# Reading the interface of a methyltransferase minibinder

The target is a bacterial methyltransferase family protein, and the starting design is a 65-residue helical minibinder.

Target sequence: MEGSPVNAAAMRLGKVEFALMNNPLRRLLQRKVEFGAFLSLLEKQRIDLAGKVIMDAGCGSGYSTELILKAFRPARVIAFDLMPEQIRLAARRGLPAEFAVGDMTRIDCADGFCDAAFVFGVLHHIPEWRLALAELRRVLKPGGVLLAEEPEYRFHWTELMAGMGAAGLEVVECRALYWGYFHTYLCRRVG

Starting design: MKKLTPEEALAEIEEYVKKKGITKENAPEFLDSLDEEALERYFDEHGGKYLIPVFHFFMSVFAFQ

Structure prediction before any mutation:
Amino acid sequence: MEGSPVNAAAMRLGKVEFALMNNPLRRLLQRKVEFGAFLSLLEKQRIDLAGKVIMDAGCGSGYSTELILKAFRPARVIAFDLMPEQIRLAARRGLPAEFAVGDMTRIDCADGFCDAAFVFGVLHHIPEWRLALAELRRVLKPGGVLLAEEPEYRFHWTELMAGMGAAGLEVVECRALYWGYFHTYLCRRVG
Amino acid sequence: MKKLTPEEALAEIEEYVKKKGITKENAPEFLDSLDEEALERYFDEHGGKYLIPVFHFFMSVFAFQ
Repeated sequence: MEGSPVNAAAMRLGKVEFALMNNPLRRLLQRKVEFGAFLSLLEKQRIDLAGKVIMDAGCGSGYSTELILKAFRPARVIAFDLMPEQIRLAARRGLPAEFAVGDMTRIDCADGFCDAAFVFGVLHHIPEWRLALAELRRVLKPGGVLLAEEPEYRFHWTELMAGMGAAGLEVVECRALYWGYFHTYLCRRVG
Repeated sequence: MKKLTPEEALAEIEEYVKKKGITKENAPEFLDSLDEEALERYFDEHGGKYLIPVFHFFMSVFAFQ
């Protein structure tokens, strides 16, 4: 077994970071501010996701999937995450969603599969994030939308906007959250 | 209700953190102890005014130092 100094340091520092991302305040803000921003962006564009097919790309333990189900009453939610442990946790929620282990750079879905895709702070973890954007565009129907959120400290917003445009995802609106600490995006598939 | 600038809110939060003895070591326990229903009532009355700066403070000071 290789004892990487980077891996060990990440585990030590991850305890406080894990607690910061897994507490009542974080859950409230994810629901009220971050997901609220997605709702506001959709409402502004008069996009109704009721009865639609929605993808939760990089769903983690399924909290975002739960928010999607409660907010939109979709016909179908397909949720995936690269980590099997996350999918096991997500499955325990008992949600009416389809959970699978999956790779955002190679999404196991047909072209034009979904009406909307959500990415909650996942792209900054993917070295080949431009491939992930291409896959997200591919699985969206023509006119389909991508809702994404990413932290500025990992992903400068102008770089991500340029990448979305290059992938054929028109950024309809980019909104700053938490005084610019995060940015949220509504994109529409071009073509 | 008065609206605080981000700087004013952070200053009040820093003073609160010092007064309560919240440190990097005990911050996880403090956060886990928060009452989500009480926080939601606060959010519904006041919006994200203090809650967003509190989260930002904990991320900036305790997670990324």

The binder's second, third and fourth helices lie against a largely hydrophobic stretch of the target, from Val16 to Val33. Binder Glu36, Glu40 and Asp44 form salt bridges with the target's Arg27, Arg31 and Lys32, while the fourth helix also reaches target Tyr178, Trp179 and Tyr181.

All structures and binding effects here are computed, and none has been tested experimentally. Each variant is compared with the baseline, the best design so far.

## Leu39His + Phe55Val

Problem: How does the starting design respond to Leu39His + Phe55Val?

Solution: Predicted affinity is much lower, and no reliable binding pose emerges. Binder Leu39 ordinarily rests on target Pro24 and Leu25, and Phe55 on target Arg26 and Leu29. Polar histidine and small valine probably cover this surface poorly.

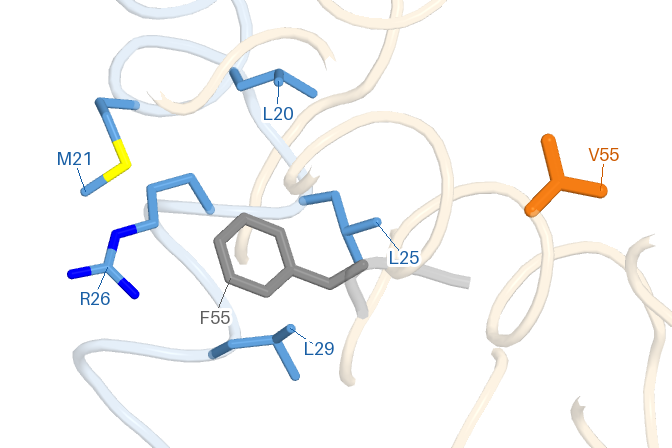
Phe55Val is overlaid on the baseline pose near target Leu25, Arg26 and Leu29, with the old side chain gray, the new one orange and target residues blue. Dashes in these pictures mark polar contacts in a single prediction; the description keeps to bonds found in a majority of the models.

## Glu40Gly + Phe55Leu + Phe58Lys

Problem: What follows from Glu40Gly + Phe55Leu + Phe58Lys?

Solution: The calculation strongly disfavors this variant and cannot place it confidently. Glycine cannot make Glu40's salt bridges to target Arg31 and Lys32, leucine lacks Phe55's broad ring, and lysine brings charge where Phe58 meets target Leu20. Any of these could contribute.

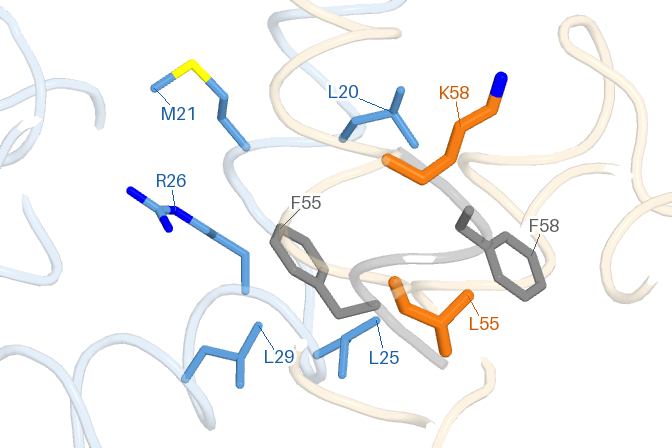
Phe55Leu and Phe58Lys are shown with target Leu20, Arg26 and Leu29.

## Lys24Arg + His56Arg

Problem: What do Lys24Arg + His56Arg do together?

Solution: Predicted affinity is higher, and the variant becomes the baseline. His56 lies against target Trp179 and Tyr181; Arg56 keeps the Tyr181 contact and hydrogen-bonds to the backbone of Tyr178 and Trp179. Arginine's reach and hydrogen-bond donors may explain the gain, though the pair is not separated. Binder Arg24 only grazes target Val16, where lysine sits more closely.

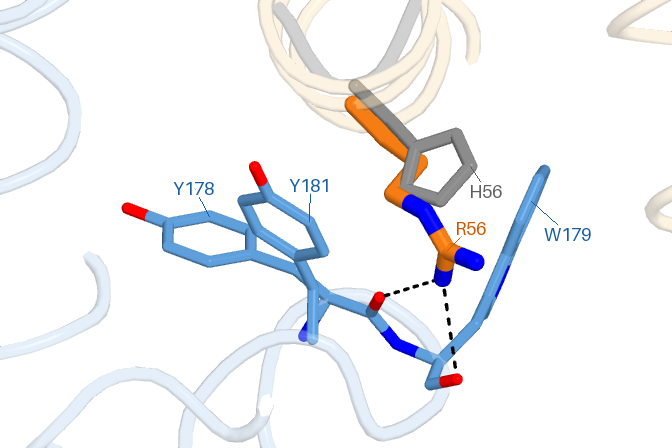
His56Arg is shown with target Tyr178, Trp179 and Tyr181.

## Glu36Val + Phe55Leu

Problem: How does Glu36Val + Phe55Leu compare with the baseline?

Solution: It is heavily disfavored by the calculation, with an uncertain pose. Valine cannot replace Glu36's salt bridges to target Arg27 and Arg31. Leucine may also underfill the space Phe55 occupies against target Arg26, Leu29 and Tyr178.

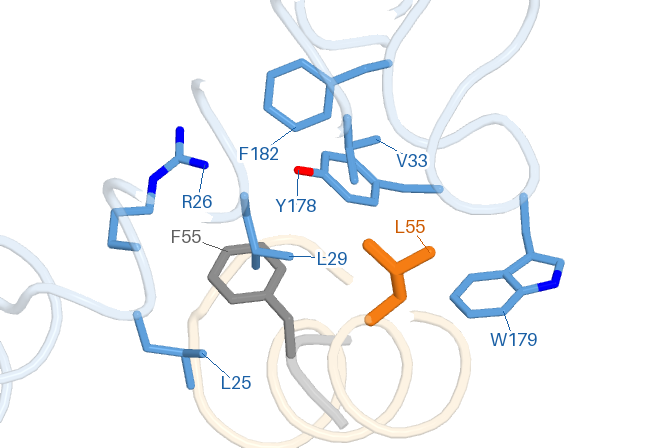
Phe55Leu is shown with target Arg26, Leu29 and Tyr178.

## Asp32Asn + Pro53Val + Met59Asp

Problem: What is the effect of Asp32Asn + Pro53Val + Met59Asp?

Solution: The calculation favors this variant, and all three replacements carry forward. Met59 contacts target Leu20, Met21 and Tyr181, whereas Asp59 engages target Arg154 through a salt bridge and a backbone hydrogen bond. This charge pairing is a plausible, though not isolated, cause. Binder Val53 retains proline's contact with target Trp179, and Asn32 stays peripheral. Elsewhere, binder Lys49 gains contact with target Tyr178 and Trp179, while binder Leu10 leaves Trp179.

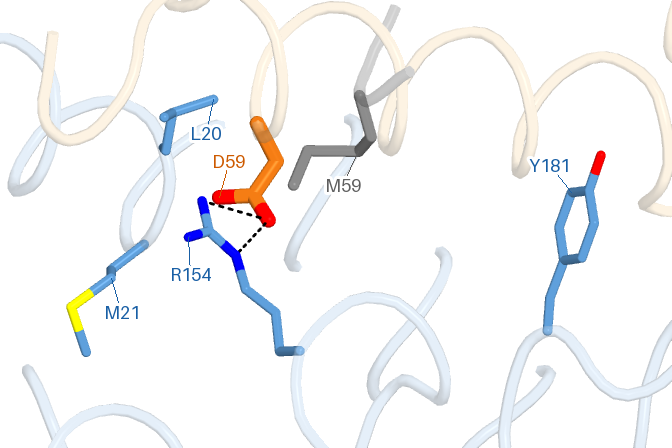
Met59Asp is shown with target Leu20, Met21, Arg154 and Tyr181.

## Glu36Arg + Glu40Lys

Problem: How does the design fare with Glu36Arg + Glu40Lys?

Solution: Predicted affinity is far lower, and the model finds no dependable pose. The binder's two glutamates pair with target Arg27, Arg31 and Lys32, so reversing both charges likely turns attraction into repulsion.

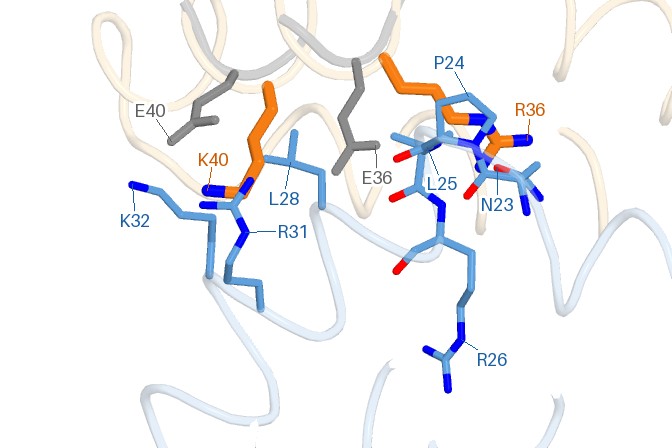
Glu36Arg and Glu40Lys are overlaid on the baseline pose near target Leu28, Arg31 and Lys32.

## Leu31Ala + Asn32Met + Glu36Lys

Problem: What happens with Leu31Ala + Asn32Met + Glu36Lys?

Solution: The variant is strongly disfavored by the calculation, its placement unresolved. Alanine probably cannot match Leu31's coverage of target Ala19, Leu20 and Asn23, and Lys36 would face the target's positive arginines. Binder Asn32 makes only glancing contact, so methionine's role is unclear.

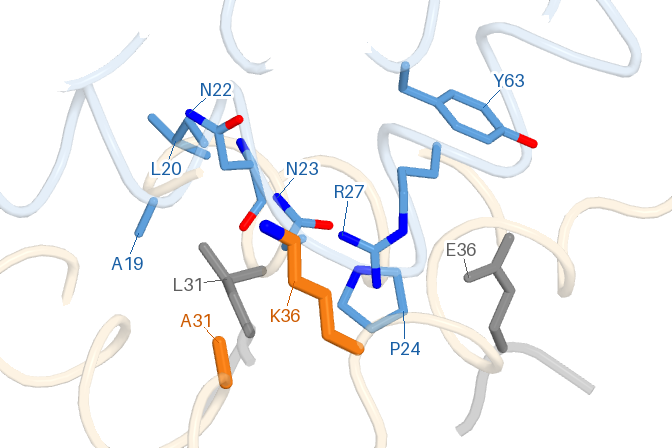
Glu36Lys and Leu31Ala are overlaid on the baseline pose near target Leu20, Pro24 and Arg27.

## Ile13Val + Ile52Val + Phe64Ser

Problem: Where does Ile13Val + Ile52Val + Phe64Ser leave the design?

Solution: Predicted affinity is higher, making this the new baseline. Binder Val52 keeps isoleucine's contacts with target Tyr178, Tyr181 and Phe182 but loses Leu29 and Val33. Ser64 gives up Phe64's packing on target Glu17, His125 and Arg154, along with a backbone hydrogen bond to Glu17. Binder position 13 has no stable target contact either way. These losses do not explain the improvement.

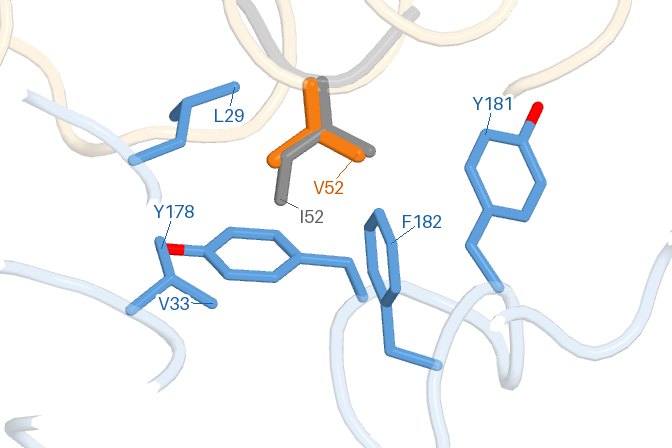
Ile52Val is shown with target Leu29, Val33, Tyr178, Tyr181 and Phe182.

## Glu37Lys + Ala63Gly

Problem: What does Glu37Lys + Ala63Gly do?

Solution: Predicted affinity is essentially unchanged, so the baseline stays. Binder position 37 makes no lasting target contact with either charge. Gly63, like alanine, merely brushes target Glu17, Leu20 and Arg154.

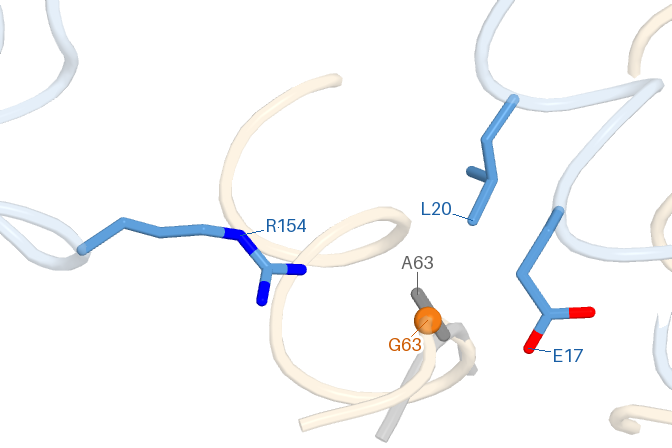
Ala63Gly is shown with target Glu17, Leu20 and Arg154.

## Pro6Phe + Pro28Phe

Problem: How is Pro6Phe + Pro28Phe likely to fare?

Solution: Predicted affinity is much lower. Binder position 6 shifts from target Trp179 to Tyr181, while position 28 keeps target Ala19 but loses Val16. The large rings may fit poorly where compact prolines sit, or may alter the binder's helices.

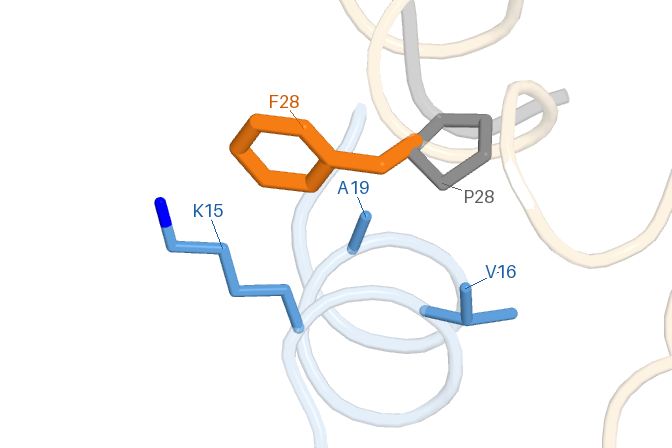
Pro28Phe is shown with target Lys15, Val16 and Ala19.

## Leu31Tyr + Leu39Tyr

Problem: What results from Leu31Tyr + Leu39Tyr?

Solution: The calculation strongly disfavors the pair and yields no trustworthy pose. Binder Leu31 fits against target Leu20 and Asn23, and Leu39 against Pro24 and Leu25. Tyrosine's bulk and hydroxyl may be hard to accommodate at these sites.

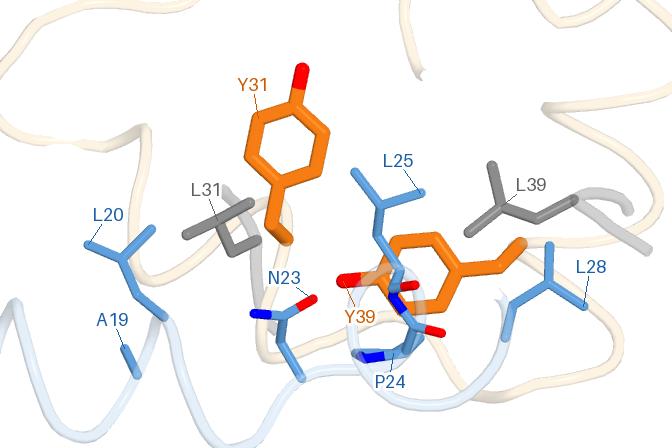
Leu31Tyr and Leu39Tyr are overlaid on the baseline pose near target Leu20, Asn23, Pro24 and Leu25.

## Arg24Glu + Leu51His + Phe62Tyr

Problem: How does Arg24Glu + Leu51His + Phe62Tyr compare?

Solution: Predicted affinity is far lower, with the pose in doubt. In this baseline, binder Arg24 contacts target Val16 and forms a salt bridge with Glu17, which glutamate would likely repel. Histidine adds polarity where Leu51 meets target Leu25. Binder Phe62 only skims target Val16.

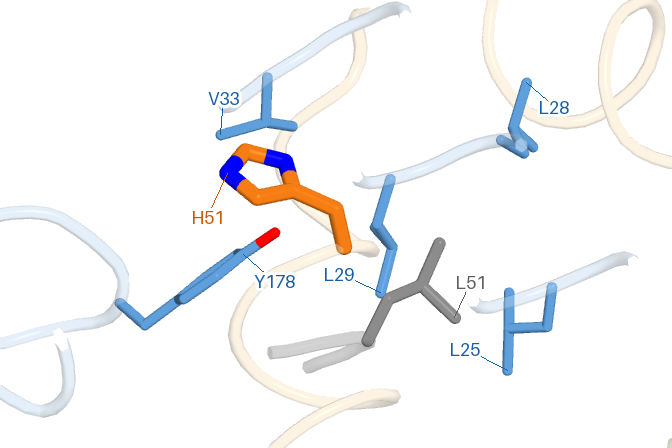
Leu51His is shown with target Leu25, Leu28 and Leu29.

## Tyr42Phe + Ser60Lys + Ala63Gly

Problem: What comes of Tyr42Phe + Ser60Lys + Ala63Gly?

Solution: The calculation shows no clear preference, and the baseline stands. Binder Lys60 lies against target Tyr153, which serine scarcely reaches. Position 42 has no steady target contact, and Gly63 remains marginal.

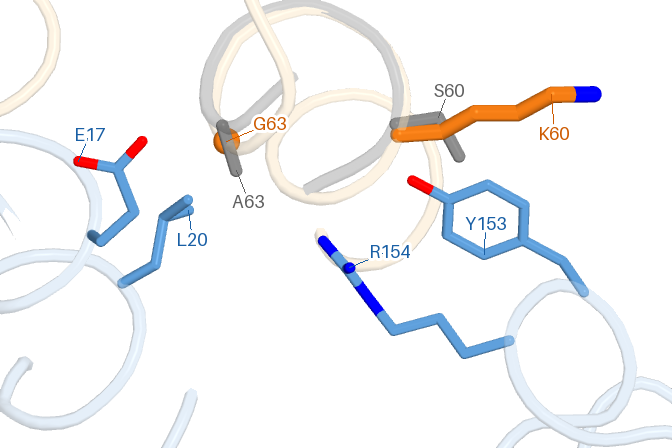
Ala63Gly and Ser60Lys are shown with target Glu17, Leu20, Tyr153 and Arg154.

## Ser60Lys + Ala63Gly

Problem: What do Ser60Lys + Ala63Gly do alone?

Solution: Predicted affinity is about level with the baseline. Binder Lys60 again reaches target Tyr153, without evident benefit. Comparison with the previous variant suggests that Tyr42Phe matters little.

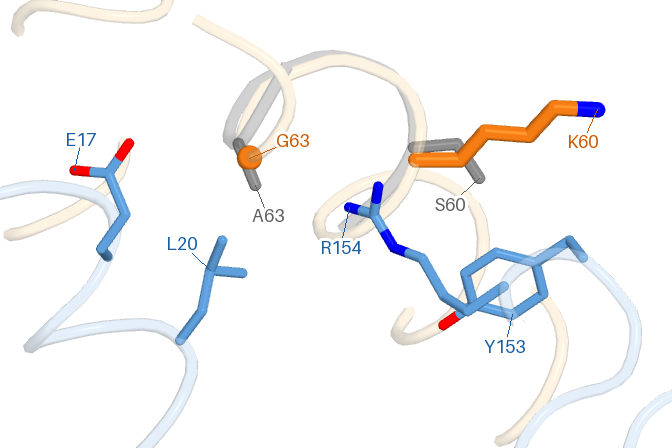
Ser60Lys and Ala63Gly appear beside target Tyr153, Arg154, Glu17 and Leu20.

## Ser60Lys + Val61Thr + Ala63Gly

Problem: How does Ser60Lys + Val61Thr + Ala63Gly fare?

Solution: It is neither favored nor disfavored by the calculation, and is not kept. Binder positions 60 and 63 behave as before. Neither valine nor the similarly sized threonine at 61 holds a target contact, consistent with a neutral replacement.

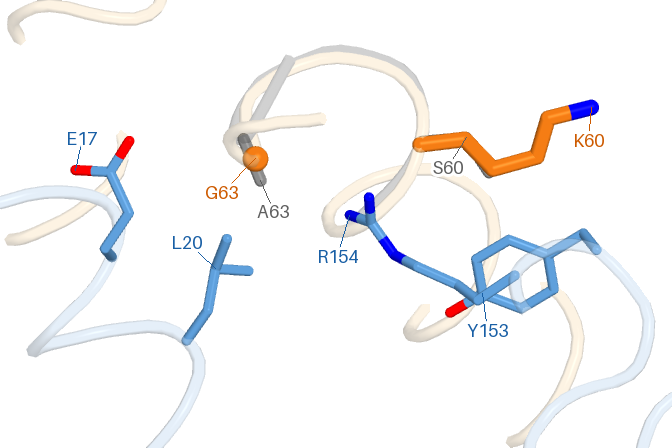
Target Glu17, Leu20, Tyr153 and Arg154 are drawn with Ala63Gly and Ser60Lys.

## Leu39Met + Leu51Glu + Phe58Met

Problem: What is expected from Leu39Met + Leu51Glu + Phe58Met?

Solution: Predicted affinity is much lower, and no convincing pose appears. Binder Leu39 and Leu51 both cover target Leu25, so Glu51 would put charge against a hydrophobic side chain. The flexible methionines may also fit less well, although Phe58 only lightly contacts target Leu20 here.

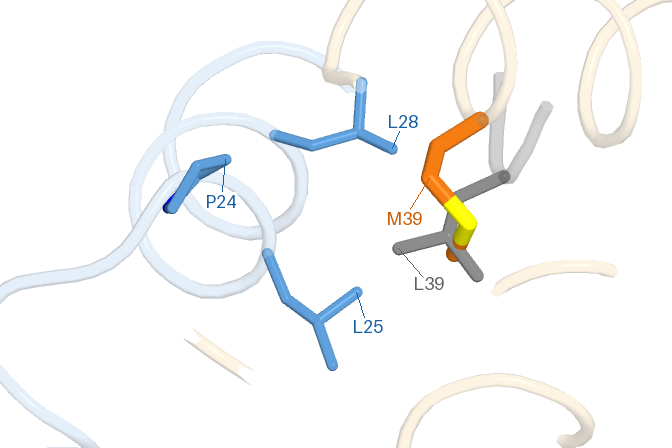
Leu39Met is shown with target Pro24, Leu25 and Leu28.

## Glu40His + Phe58Tyr + Phe62Leu

Problem: How does the baseline respond to Glu40His + Phe58Tyr + Phe62Leu?

Solution: The calculation disfavors the variant by a wide margin. Binder His40 rests on target Leu28 and Lys32 but lacks glutamate's salt bridges to Arg31 and Lys32. Binder Glu36 also loses its bridge to Arg31, and these lost pairings probably outweigh some added packing nearby. Tyr58 still grazes target Leu20, while Leu62 loses a faint contact with target Val16.

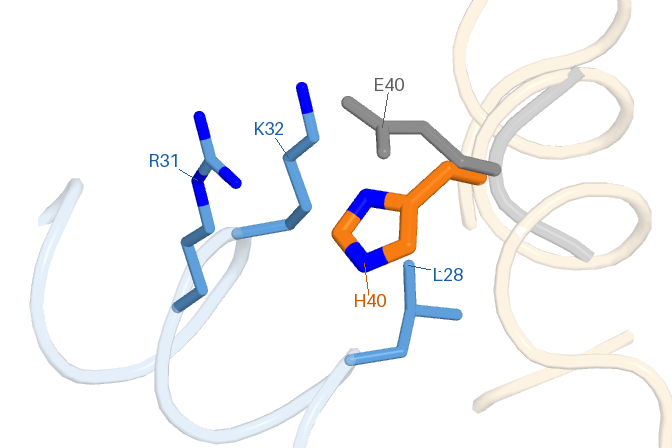
Glu40His is shown with target Leu28, Arg31 and Lys32.

## What this target wants from a binder

The best design carries Ile13Val + Lys24Arg + Asp32Asn + Ile52Val + Pro53Val + His56Arg + Met59Asp + Phe64Ser. Its predicted affinity is far higher than the starting design's, and its interface is modeled with confidence.

Final design: MKKLTPEEALAEVEEYVKKKGITRENAPEFLNSLDEEALERYFDEHGGKYLVVVFRFFDSVFASQ

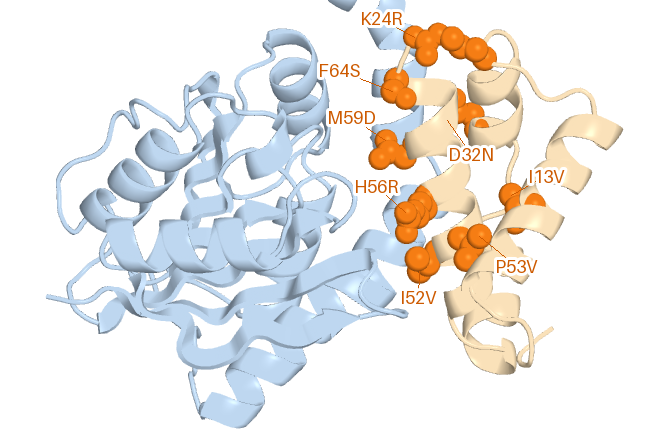
The final complex shows the target in pale blue and the binder in pale orange, with side chains that differ from the start as orange spheres.

The predictions favor acidic binder residues at 36 and 40, alongside Asp44, facing target Arg27, Arg31 and Lys32. They also favor retaining binder Leu31, Leu39, Leu51 and Phe55 over the hydrophobic surface around target Leu20, Pro24, Leu25 and Leu29.

Around this core, the favored design pairs binder Arg24 with target Glu17 and Asp59 with target Arg154. Binder Val52, Val53 and Arg56 lie against the target's aromatic residues, including Trp179 and Tyr181. Binder positions 37, 42, 60, 61 and 63 tolerate the replacements tried.

The calculations argue against removing or reversing the paired charges, putting polar or differently sized side chains in the hydrophobic core, and replacing binder Pro6 and Pro28 with large rings. Because replacements come in groups, these preferences are firmer for whole patches than for single positions.